Changes to a minibinder against a DSBA-like thioredoxin domain-containing protein

The target was a DSBA-like thioredoxin domain-containing protein from Betaproteobacteria.

Target sequence: MFGFLCLAQQAVPGAAPVSDQSNLSRLRRKAQLFIDPISPYAYFYLHQLHRLDPLLDIELRPILFGALLAHWGQLGPAEIASKRKHTYQHCVWLASRLGLPFRMPPRHPFNPLAALRLLVSMGNPREAIIATSAFAFEQGRDPELDFAGLCQVLGIEDGAQRIQDGQVKQTLQAQTQQALDAAVFGVPTLLIDGHCFWGVDTIDWLIDYLNDPAMFQGSDMASIEAVAWGVRRKPS

Starting binder: MDKEERERLQELLKKLGRKRSMLSYVRASLPDSDEEEWEEFLSEYFPLTTKDEEERKELIKEFIAELKAWKEKR

Modelled complex:
């Protein structure tokens, strides 16, 4: 922003101050990132926020991933033994490719409720969400079994009281319901303009969308609406 | 099968899929929990999927019984 922008404007006769028009034309679009610290892919996504922050005003929304799985009748990747192994191997490889520290907690999945409720009680601050994800997947610590350690890292002395508060529980439920109402089916998911971009591997797609908002009206993209429902697997 | 029977079957299959998904998640996330901890966890889920309070209470009891039976066989 400004200090010396004023000098640049003074040097160009008749020019309007760039900051007013530039700020309006550069207003970052609002987006929601639905996230659960149980997911190692949330850890990787949070490390990519620097790519998105110049483009988007991102509001982080802690939600209960297990509620998404139950609503849609899905199993999470850690609930199928071979998929669990594949997922953790992929995360180790991805961390190496990204140059990120990465350590799985001693057990996974863990019960995320205490951590989610703590984050809600703090008003969903980005820094706390990042720190909670790093607690689990950088430091390799269990947010449930080491809840006292999580509270210490976040600077919270009354964490046990906070997570028992009825309004905190209701807020987590409401945030999770917002994800369900938007047809979110996994975490992390970035929601913008009614479009879900699920997973860290869709960030390039999201950036391309932001540069070409008519992407979903293109003939190839619109053609997917004509794809009929085929054979359906019976619910399990 | 008439239309009404088909719709009932589809709804039953959706309920079974949601139940299986929920039990699988609880078994993976809370394998060593006691009954009180399982009840606390399930009480966070069921308001999102089941609005009727009496139905919700019955489902939680059913899930607890299945989790206890599963834990005893481990």
């Amino acid at each position: 922003m400004f200090g010396f922008l004023c000098l640049a404007q003074q040097a160009v006769p008749g020019a309007a101050p760039v900051s007013d028009q530039s700020n309006l034309s550069r207003l970052r679009r609002k987006a929601q990132l639905f996230i659960d610290p149980i997911s190692p892919y949330a850890y990787f996504y949070l490390h990519q926020l620097h790519r998105l922050d110049p483009l988007l005003d991102i509001e982080l929304r802690p939600i209960l991933f297990g509620a998404l799985l139950a609503h849609w009748g899905q199993l999470g990747p850690a609930e199928i033994a071979s998929k669990r192994k594949h997922t953790y191997q992929h995360c180790v490889w991805l961390a190496s490719r990204l140059g990120l520290p990465f350590r799985m907690p001693p057990r996974h999945p863990f019960n995320p409720l205490a951590a989610l409720r703590l984050l809600v009680s703090m008003g969903n601050p980005r820094e706390a969400i990042i720190a909670t994800s790093a607690f689990a997947f950088e430091q390799g610590r269990d947010p449930e079994l080491d809840f006292a350690g999580l509270c210490q890292v976040l600077g919270i002395e009354d964490g046990a009281q906070r997570i028992q508060d009825g309004q905190v529980k209701q807020t987590l439920q409401a945030q999770t319901q917002q994800a369900l109402d938007a047809a979110v089916f996994g975490v992390p998911t970035l929601l913008i303009d009614g479009h879900c971009f699920w997973g860290v591997d869709t960030i390039d797609w999201l950036i391309d969308y932001l540069n070409d908002p008519a992407m979903f009206q293109g003939s190839d993209m619109a053609s997917i609406e004509a794809v009929a429902w085929g054979v359906r697997r019976k619910p399990s | 099968m008439d239309k009404e029977e088909r719709e009932r079957l589809q709804e039953l299959l959706k309920k079974l899929g949601r139940k299986r998904s929920m039990l699988s998640y609880v078994r993976a996330s809370l394998p060593d929990s006691d009954e009180e901890e399982w009840e606390e966890f399930l009480s966070e889920y069921f308001p999102l999927t089941t609005k009727d309070e009496e139905e919700r209470k019955e489902l939680i009891k059913e899930f607890i019984a299945e989790l206890k039976a599963w834990k005893e066989k481990r």

All structures and binding outcomes described here were predicted by computer, not measured.

Mutant 1 changed binder Ser21 to Ala, Glu44 to Gln, Leu48 to Val and Thr49 to Val. The starting binder had no reliable pose, so its contacts were unknown. The calculation favored the mutant, which became the template, the best design so far. Ala21 lay against target Gly73, Val48 met target Ala67 and Leu180, and Val49 made no stable contact. Gln44 packed against target Leu113 and Leu172 and hydrogen-bonded to Arg117 and the Lys169 backbone. Its amide can both donate and accept hydrogen bonds, which may have suited this site, although no change was tested alone.

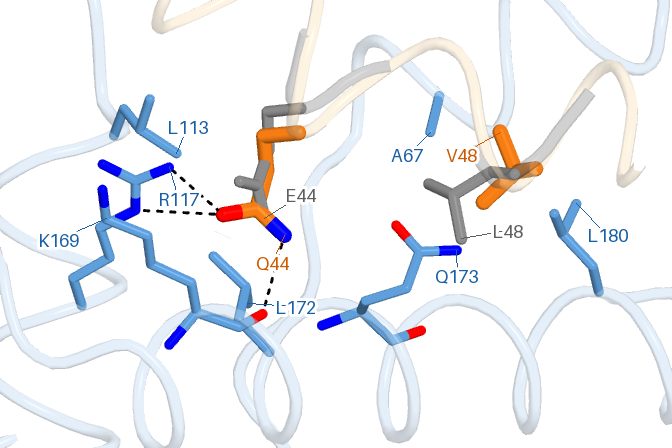
Glu44 to Gln and Leu48 to Val near target Ala67, Leu113, Arg117 and Lys169, with old side chains gray, new ones orange and target residues blue. Only one of the repeated predictions is pictured each time, with dashes for its possible hydrogen bonds; the text follows the consensus of the predictions, so the two can differ.

Mutant 2 changed Arg6 to Phe, Ala21 to Ser, Ser29 to Ala and Glu40 to Met. On the target, Arg6 had grazed Lys234, Ala21 had touched Gly73, Ser29 had brushed the loop around Phe110, and Glu40 had formed salt bridges with Arg117 and Lys169. The set was predicted to be very harmful. No reliable pose remained, perhaps because methionine could not pair with those positive charges, or because serine was too polar beside Gly73.

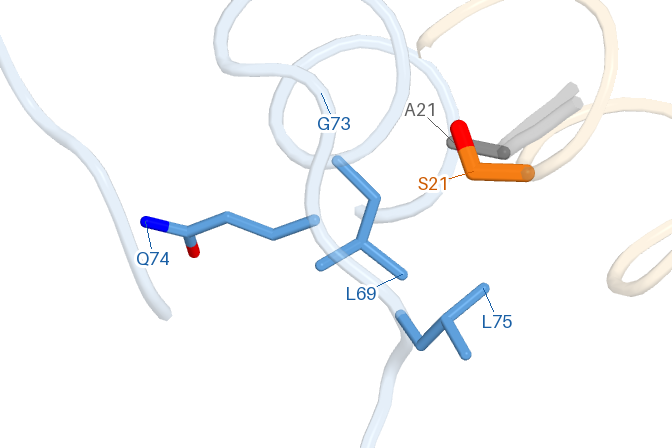
Ala21 to Ser, overlaid on the template's pose, near target Leu69, Gly73, Gln74 and Leu75.

Mutant 3 changed Gln10 to Glu, Ser24 to Lys and Glu40 to Gln. Gln10 had no lasting contact, Ser24 had hydrogen-bonded to target Glu79, and Glu40 had paired with target Arg117 and Lys169. The calculation strongly disfavored this mutant and could not place it confidently. Neutralizing position 40 or replacing the small Ser24 hydroxyl with a long side chain could each have contributed.

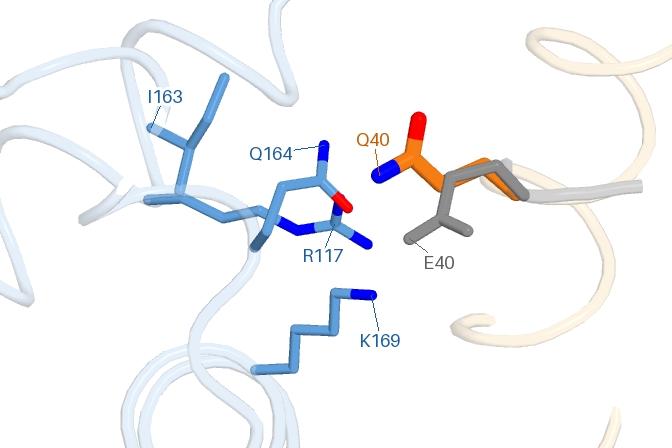
Glu40 to Gln near target Arg117, Gln164 and Lys169.

Mutant 4 changed Gln10 to Glu, Arg18 to Ile, Ala21 to Ser and Glu40 to Asp. Arg18 had packed against target His71 and hydrogen-bonded to its backbone, while the other sites stood as described above. The combination was strongly disfavored and had no dependable pose. Aspartate kept the negative charge, so the cause may have lain elsewhere. Ser21 and Glu10 had each appeared in an earlier disfavored mutant.

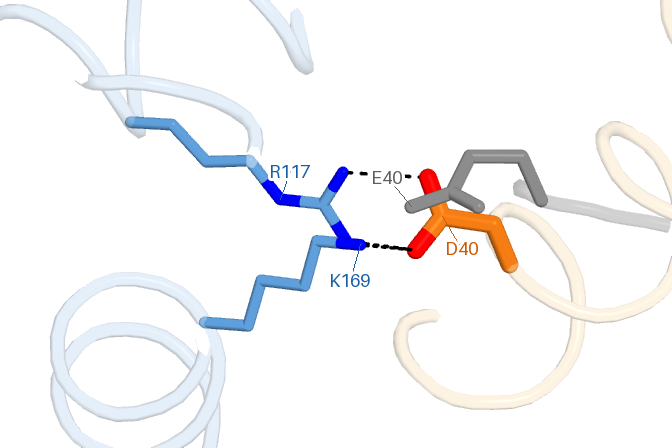
Glu40 to Asp near target Arg117 and Lys169.

Mutant 5 changed Arg6 to Gln, Gln10 to Asn and Gln44 to Tyr. Only Gln44 had been substantially engaged, with target Leu113, Arg117, Lys169 and Leu172. The predicted effect was very harmful, and the binder lost its defined placement. A bulky ring probably could not reproduce the amide's fit and hydrogen bonds.

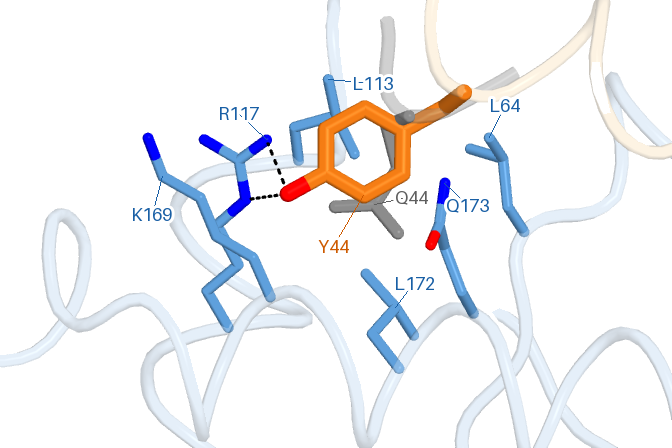
Gln44 to Tyr near target Leu113, Arg117, Lys169 and Leu172.

Mutant 6 changed Arg20 to Lys, at a site without stable contact, and Leu30 to Ala, in a binder loop that had rested on target Asn111. The pair was predicted to be helpful and gave the new template. Lys20 stayed free, and Ala30 only grazed Asn111. Binder Ser29 gained a backbone-to-backbone hydrogen bond with Asn111, Gln44 a backbone-mediated bond to target Gln173, and Arg18 contact with target Ala70. Binder Phe41 lost target Leu113, and Tyr45 lost target Ala70 and a hydrogen bond to the Gly66 backbone. The smaller loop residue may have let the backbones approach.

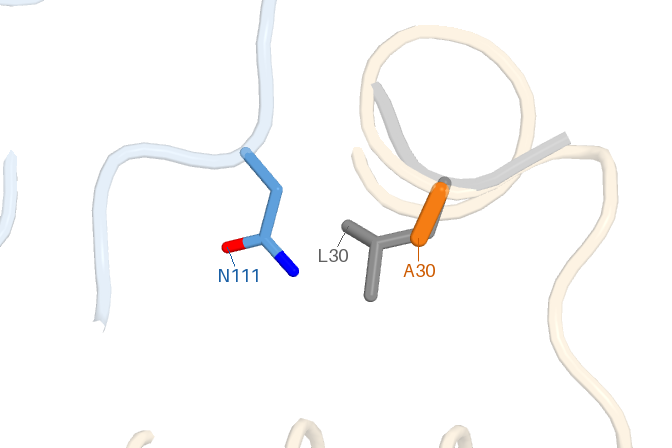
Leu30 to Ala near target Asn111.

Mutant 7 changed Leu13 to Glu and Arg18 to Ile. Leu13 had no stable contact, whereas Arg18 had touched target Ala70 and His71 and bonded to the latter's backbone. This mutant was favored by the calculation and became the template. Glu13 remained free and Ile18 kept only Ala70, while binder Ser29 gained target Pro109 and Val49 gained target Ala67 and Ala70. Nonpolar packing against this alanine-bearing helix may have outweighed the lost hydrogen bond.

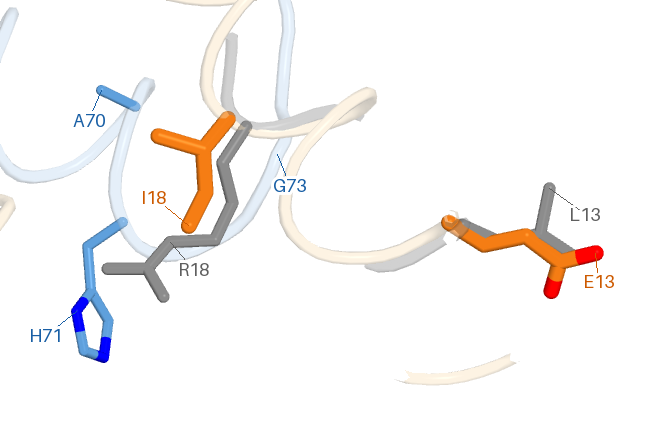
Arg18 to Ile and Leu13 to Glu, with target Ala70, His71 and Gly73.

Mutant 8 changed Ala21 to Val and Tyr45 to Leu. Ala21 had faced target Gly73, and Tyr45 had covered target Leu64, Gly66 and Ala67. The calculation strongly disfavored the pair. Leu45 kept the same partners and Val21 added target Leu69 and Gln74. Despite some gains elsewhere, binder Ile18, Tyr25 and Gln44 lost packing against target Ala70, Ile38 and Lys169, respectively. The branched valine may have wedged the surfaces apart, or leucine may have replaced the flat ring poorly.

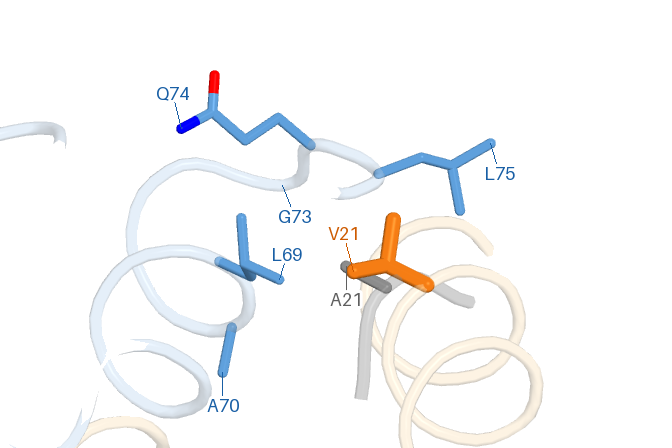
Ala21 to Val near target Leu69, Gly73 and Gln74.

Mutant 9 changed Ala30 to Arg and Phe41 to Trp. Ala30 had brushed target Asn111, and Phe41 had packed against it. These changes were predicted to be very harmful, leaving no credible pose. Both added bulk, so crowding around Asn111 was a plausible cause.

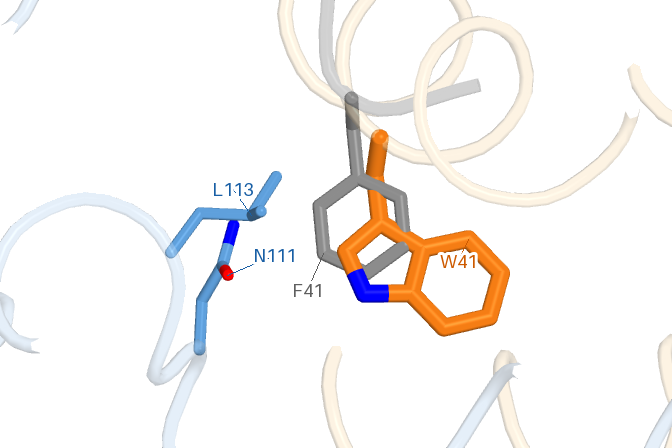
Phe41 to Trp near target Asn111 and Leu113.

Mutant 10 changed Gln44 to Glu and Tyr45 to Asn. Gln44 had hydrogen-bonded with target Arg117, Lys169 and Gln173 amid several leucines, and Tyr45 had covered target Leu64, Gly66 and Ala67. Strongly disfavored by the calculation, the mutant had no reliable pose. Glutamate cannot donate a hydrogen bond to a backbone carbonyl, and asparagine offers little nonpolar surface, so either could have been responsible.

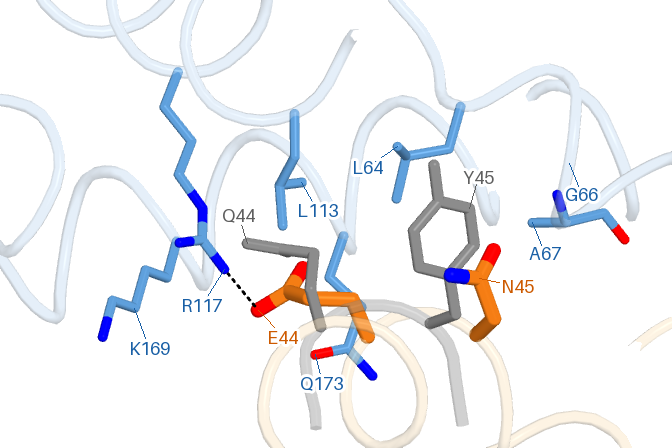
Gln44 to Glu and Tyr45 to Asn near target Leu64, Gly66, Ala67, Arg117 and Lys169.

Mutant 11 changed Leu16 to Arg, Ser29 to Val and Glu40 to Asp. Leu16 had no stable contact, Ser29 had met target Pro109 and the Asn111 backbone, and Glu40 had paired with target Arg117 and Lys169. The set was predicted to be helpful and was carried forward as the template. Arg16 stayed free, Asp40 kept the salt bridges, and Val29 packed against target Pro109, Phe110 and Asn111, though without the backbone bond. Binder Ala28 shifted from target Pro109 to Glu79, and Val49 from target Ala70 to His71. Valine probably suited the proline and aromatic ring better than serine did.

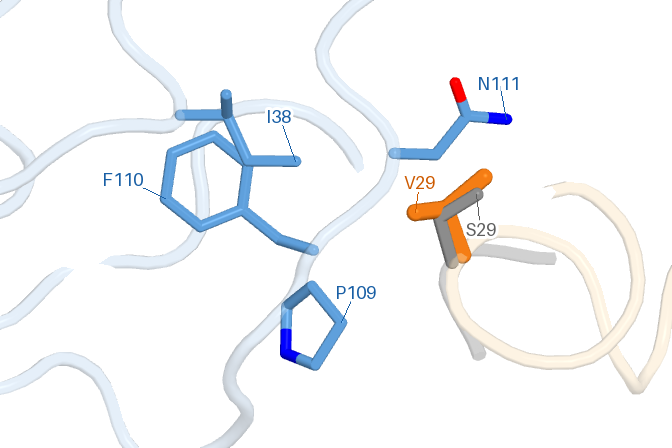
Ser29 to Val near target Pro109, Phe110 and Asn111.

Mutant 12 changed Ile18 to Leu, Ala28 to Leu, Val29 to Thr and Tyr45 to Trp. The old residues had touched, respectively, target Ala70, Glu79, Pro109 through Asn111, and Leu64, Gly66 and Ala67. The calculation strongly disfavored the result. The new residues kept their partners, except that Trp45 lost Ala67. Binder Ala21 also left target Gly73, and Gln44 lost its packing against target Lys169 and its bond to Gln173. Extra bulk at 28 and 45 may have displaced the binder, and threonine brought a hydroxyl to a largely nonpolar patch.

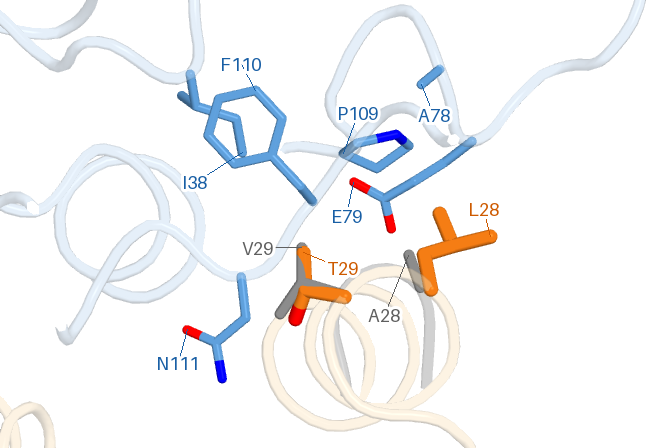
Val29 to Thr and Ala28 to Leu near target Glu79, Pro109, Phe110 and Asn111.

Mutant 13 changed Glu36 to Ala and Ala69 to Lys, neither site having held a contact with the target. The pair was predicted to be harmless but no improvement, and the template stood. Both sites remained outside the interface, which probably explained the tolerance, although binder Val49 lost target His71.

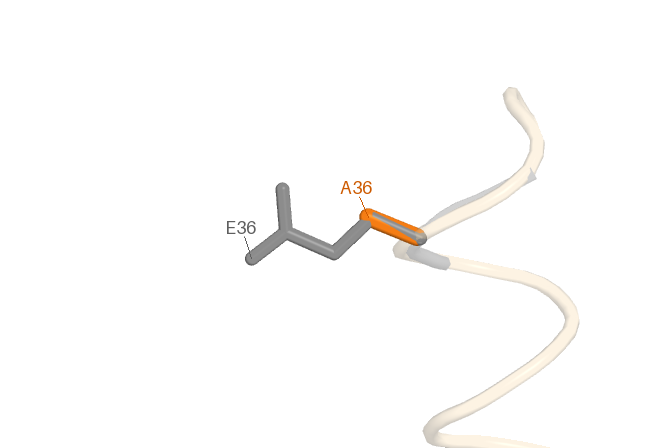
Glu36 to Ala, with no target residue close enough to show.

Mutant 14 changed Arg6 to Ile, by then without stable contact, and Ala28 to Arg, which had rested on target Glu79. The prediction was that this was harmful. Arg28 touched Glu79 without forming a salt bridge, and Ile6 stayed free. Binder Gln44 lost its bond to target Gln173, and Val48 lost target Gln173 and Thr176. As with leucine, a large residue at 28 may have shifted the binder.

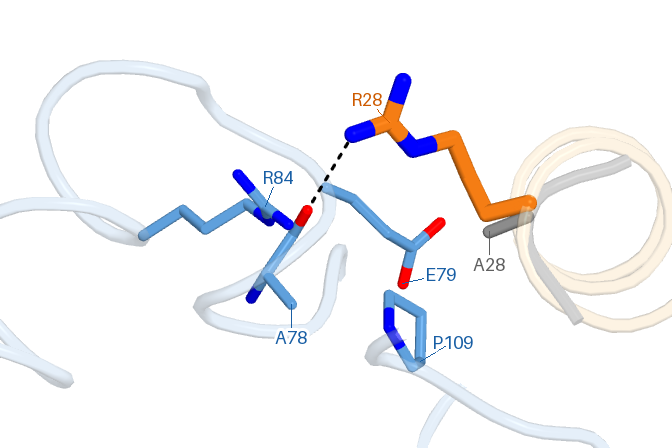
Ala28 to Arg near target Ala78, Glu79, Arg84 and Pro109.

Mutant 15 changed Ser43 to Gln and Pro47 to Gly. Ser43 had grazed target Gln173, and Pro47 had packed against it. The calculation was essentially indifferent, so the template was kept. Gln43 gained a backbone-mediated hydrogen bond to Gln173, while Gly47 nearly lost contact, and binder Arg6 came near the like-charged target Arg233. Gains and losses may have cancelled.

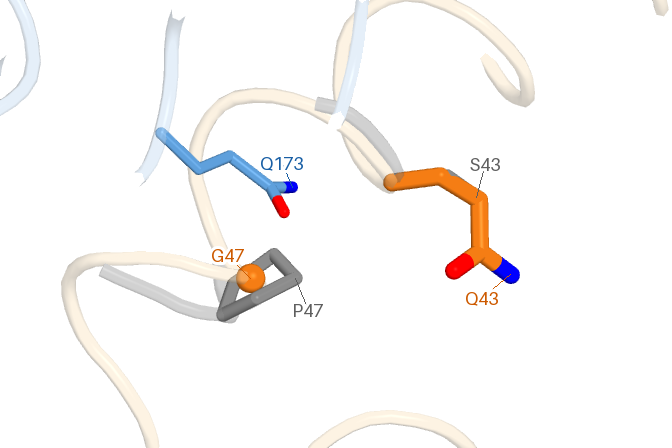
Ser43 to Gln and Pro47 to Gly near target Gln173.

Mutant 16 changed Lys14 to Arg, Ser33 to Gly and Tyr45 to His. Only Tyr45 had held contacts, with target Leu64, Gly66 and Ala67. The changes were predicted to be harmless, without gain, and were not retained. Arg14 and Gly33 stayed free, while His45 kept the same partners, presumably because it too has a flat ring.

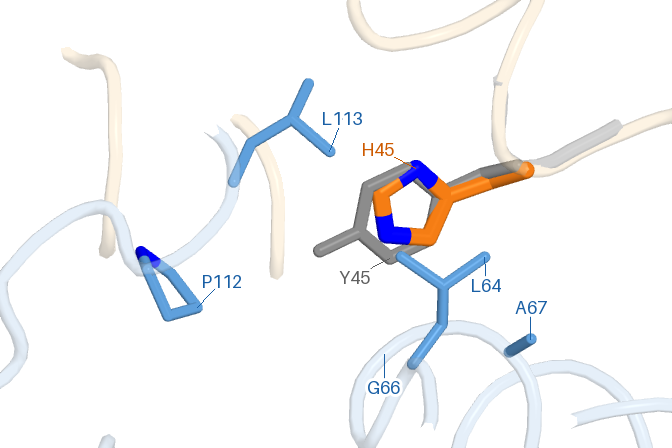
Tyr45 to His near target Leu64, Gly66 and Ala67.

Mutant 17 changed Tyr45 to His, over the same target patch, and Lys57 to Glu, at a site without stable contact. It was neither favored nor disfavored, and the template remained. Glu57 stayed free and His45 again covered target Leu64, Gly66 and Ala67, supporting the idea that the tyrosine hydroxyl was dispensable.

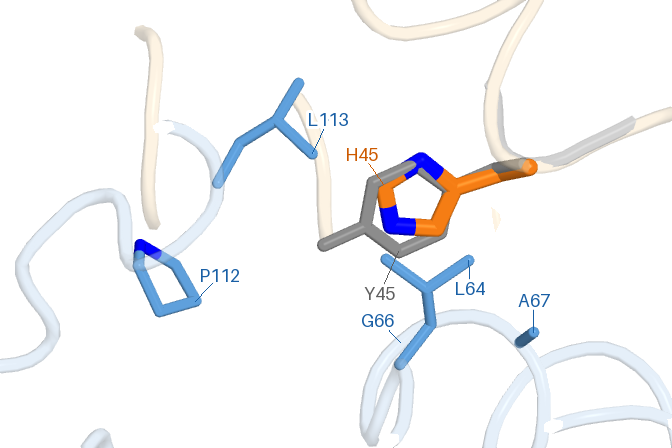
Tyr45 to His with target Leu64, Gly66, Ala67, Pro112 and Leu113.

The best design overall was mutant 11, which also carried the changes of mutants 1, 6 and 7. It was strongly favored over the start and had a confidently predicted interface.

Final binder: MDKEERERLQELEKKRGIKKAMLSYVRAVAPDSDEEEWEDFLSQYFPVVTKDEEERKELIKEFIAELKAWKEKR

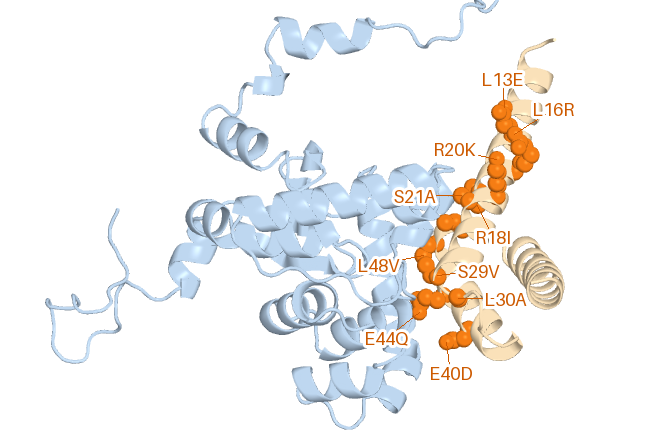
The final complex, with the target pale blue, the binder pale orange and side chains that differ from the start as orange spheres.

Because changes always came in groups, preferences at single positions were inferred. On the binder's first helix, the predictions favored nonpolar Ile18 against target Ala70, small Ala21 against Gly73, small Ala28 beside Glu79, and Val29 against Pro109 and Phe110, followed by a small loop residue at 30. The best design also kept Met22 on target Ala70, Ser24 hydrogen-bonded to Glu79, and Tyr25 on Ile38, Gly66 and Leu69.

On the second helix, the predictions favored an acid at 40 for target Arg117 and Lys169, Phe41 against Asn111 and Leu113, and Gln44 for combined packing and hydrogen bonding. They accepted tyrosine or histidine at 45 over target Leu64, Gly66 and Ala67, and favored valines at 48 and 49 near Ala67. Binder Lys51, in the following loop, hydrogen-bonded to target Gln177. The calculation disfavored mutants with a neutral residue at 40, glutamate or tyrosine at 44, serine or valine at 21, tryptophan at 41 or 45, leucine or asparagine at 45, or added bulk at 24, 28 or 30.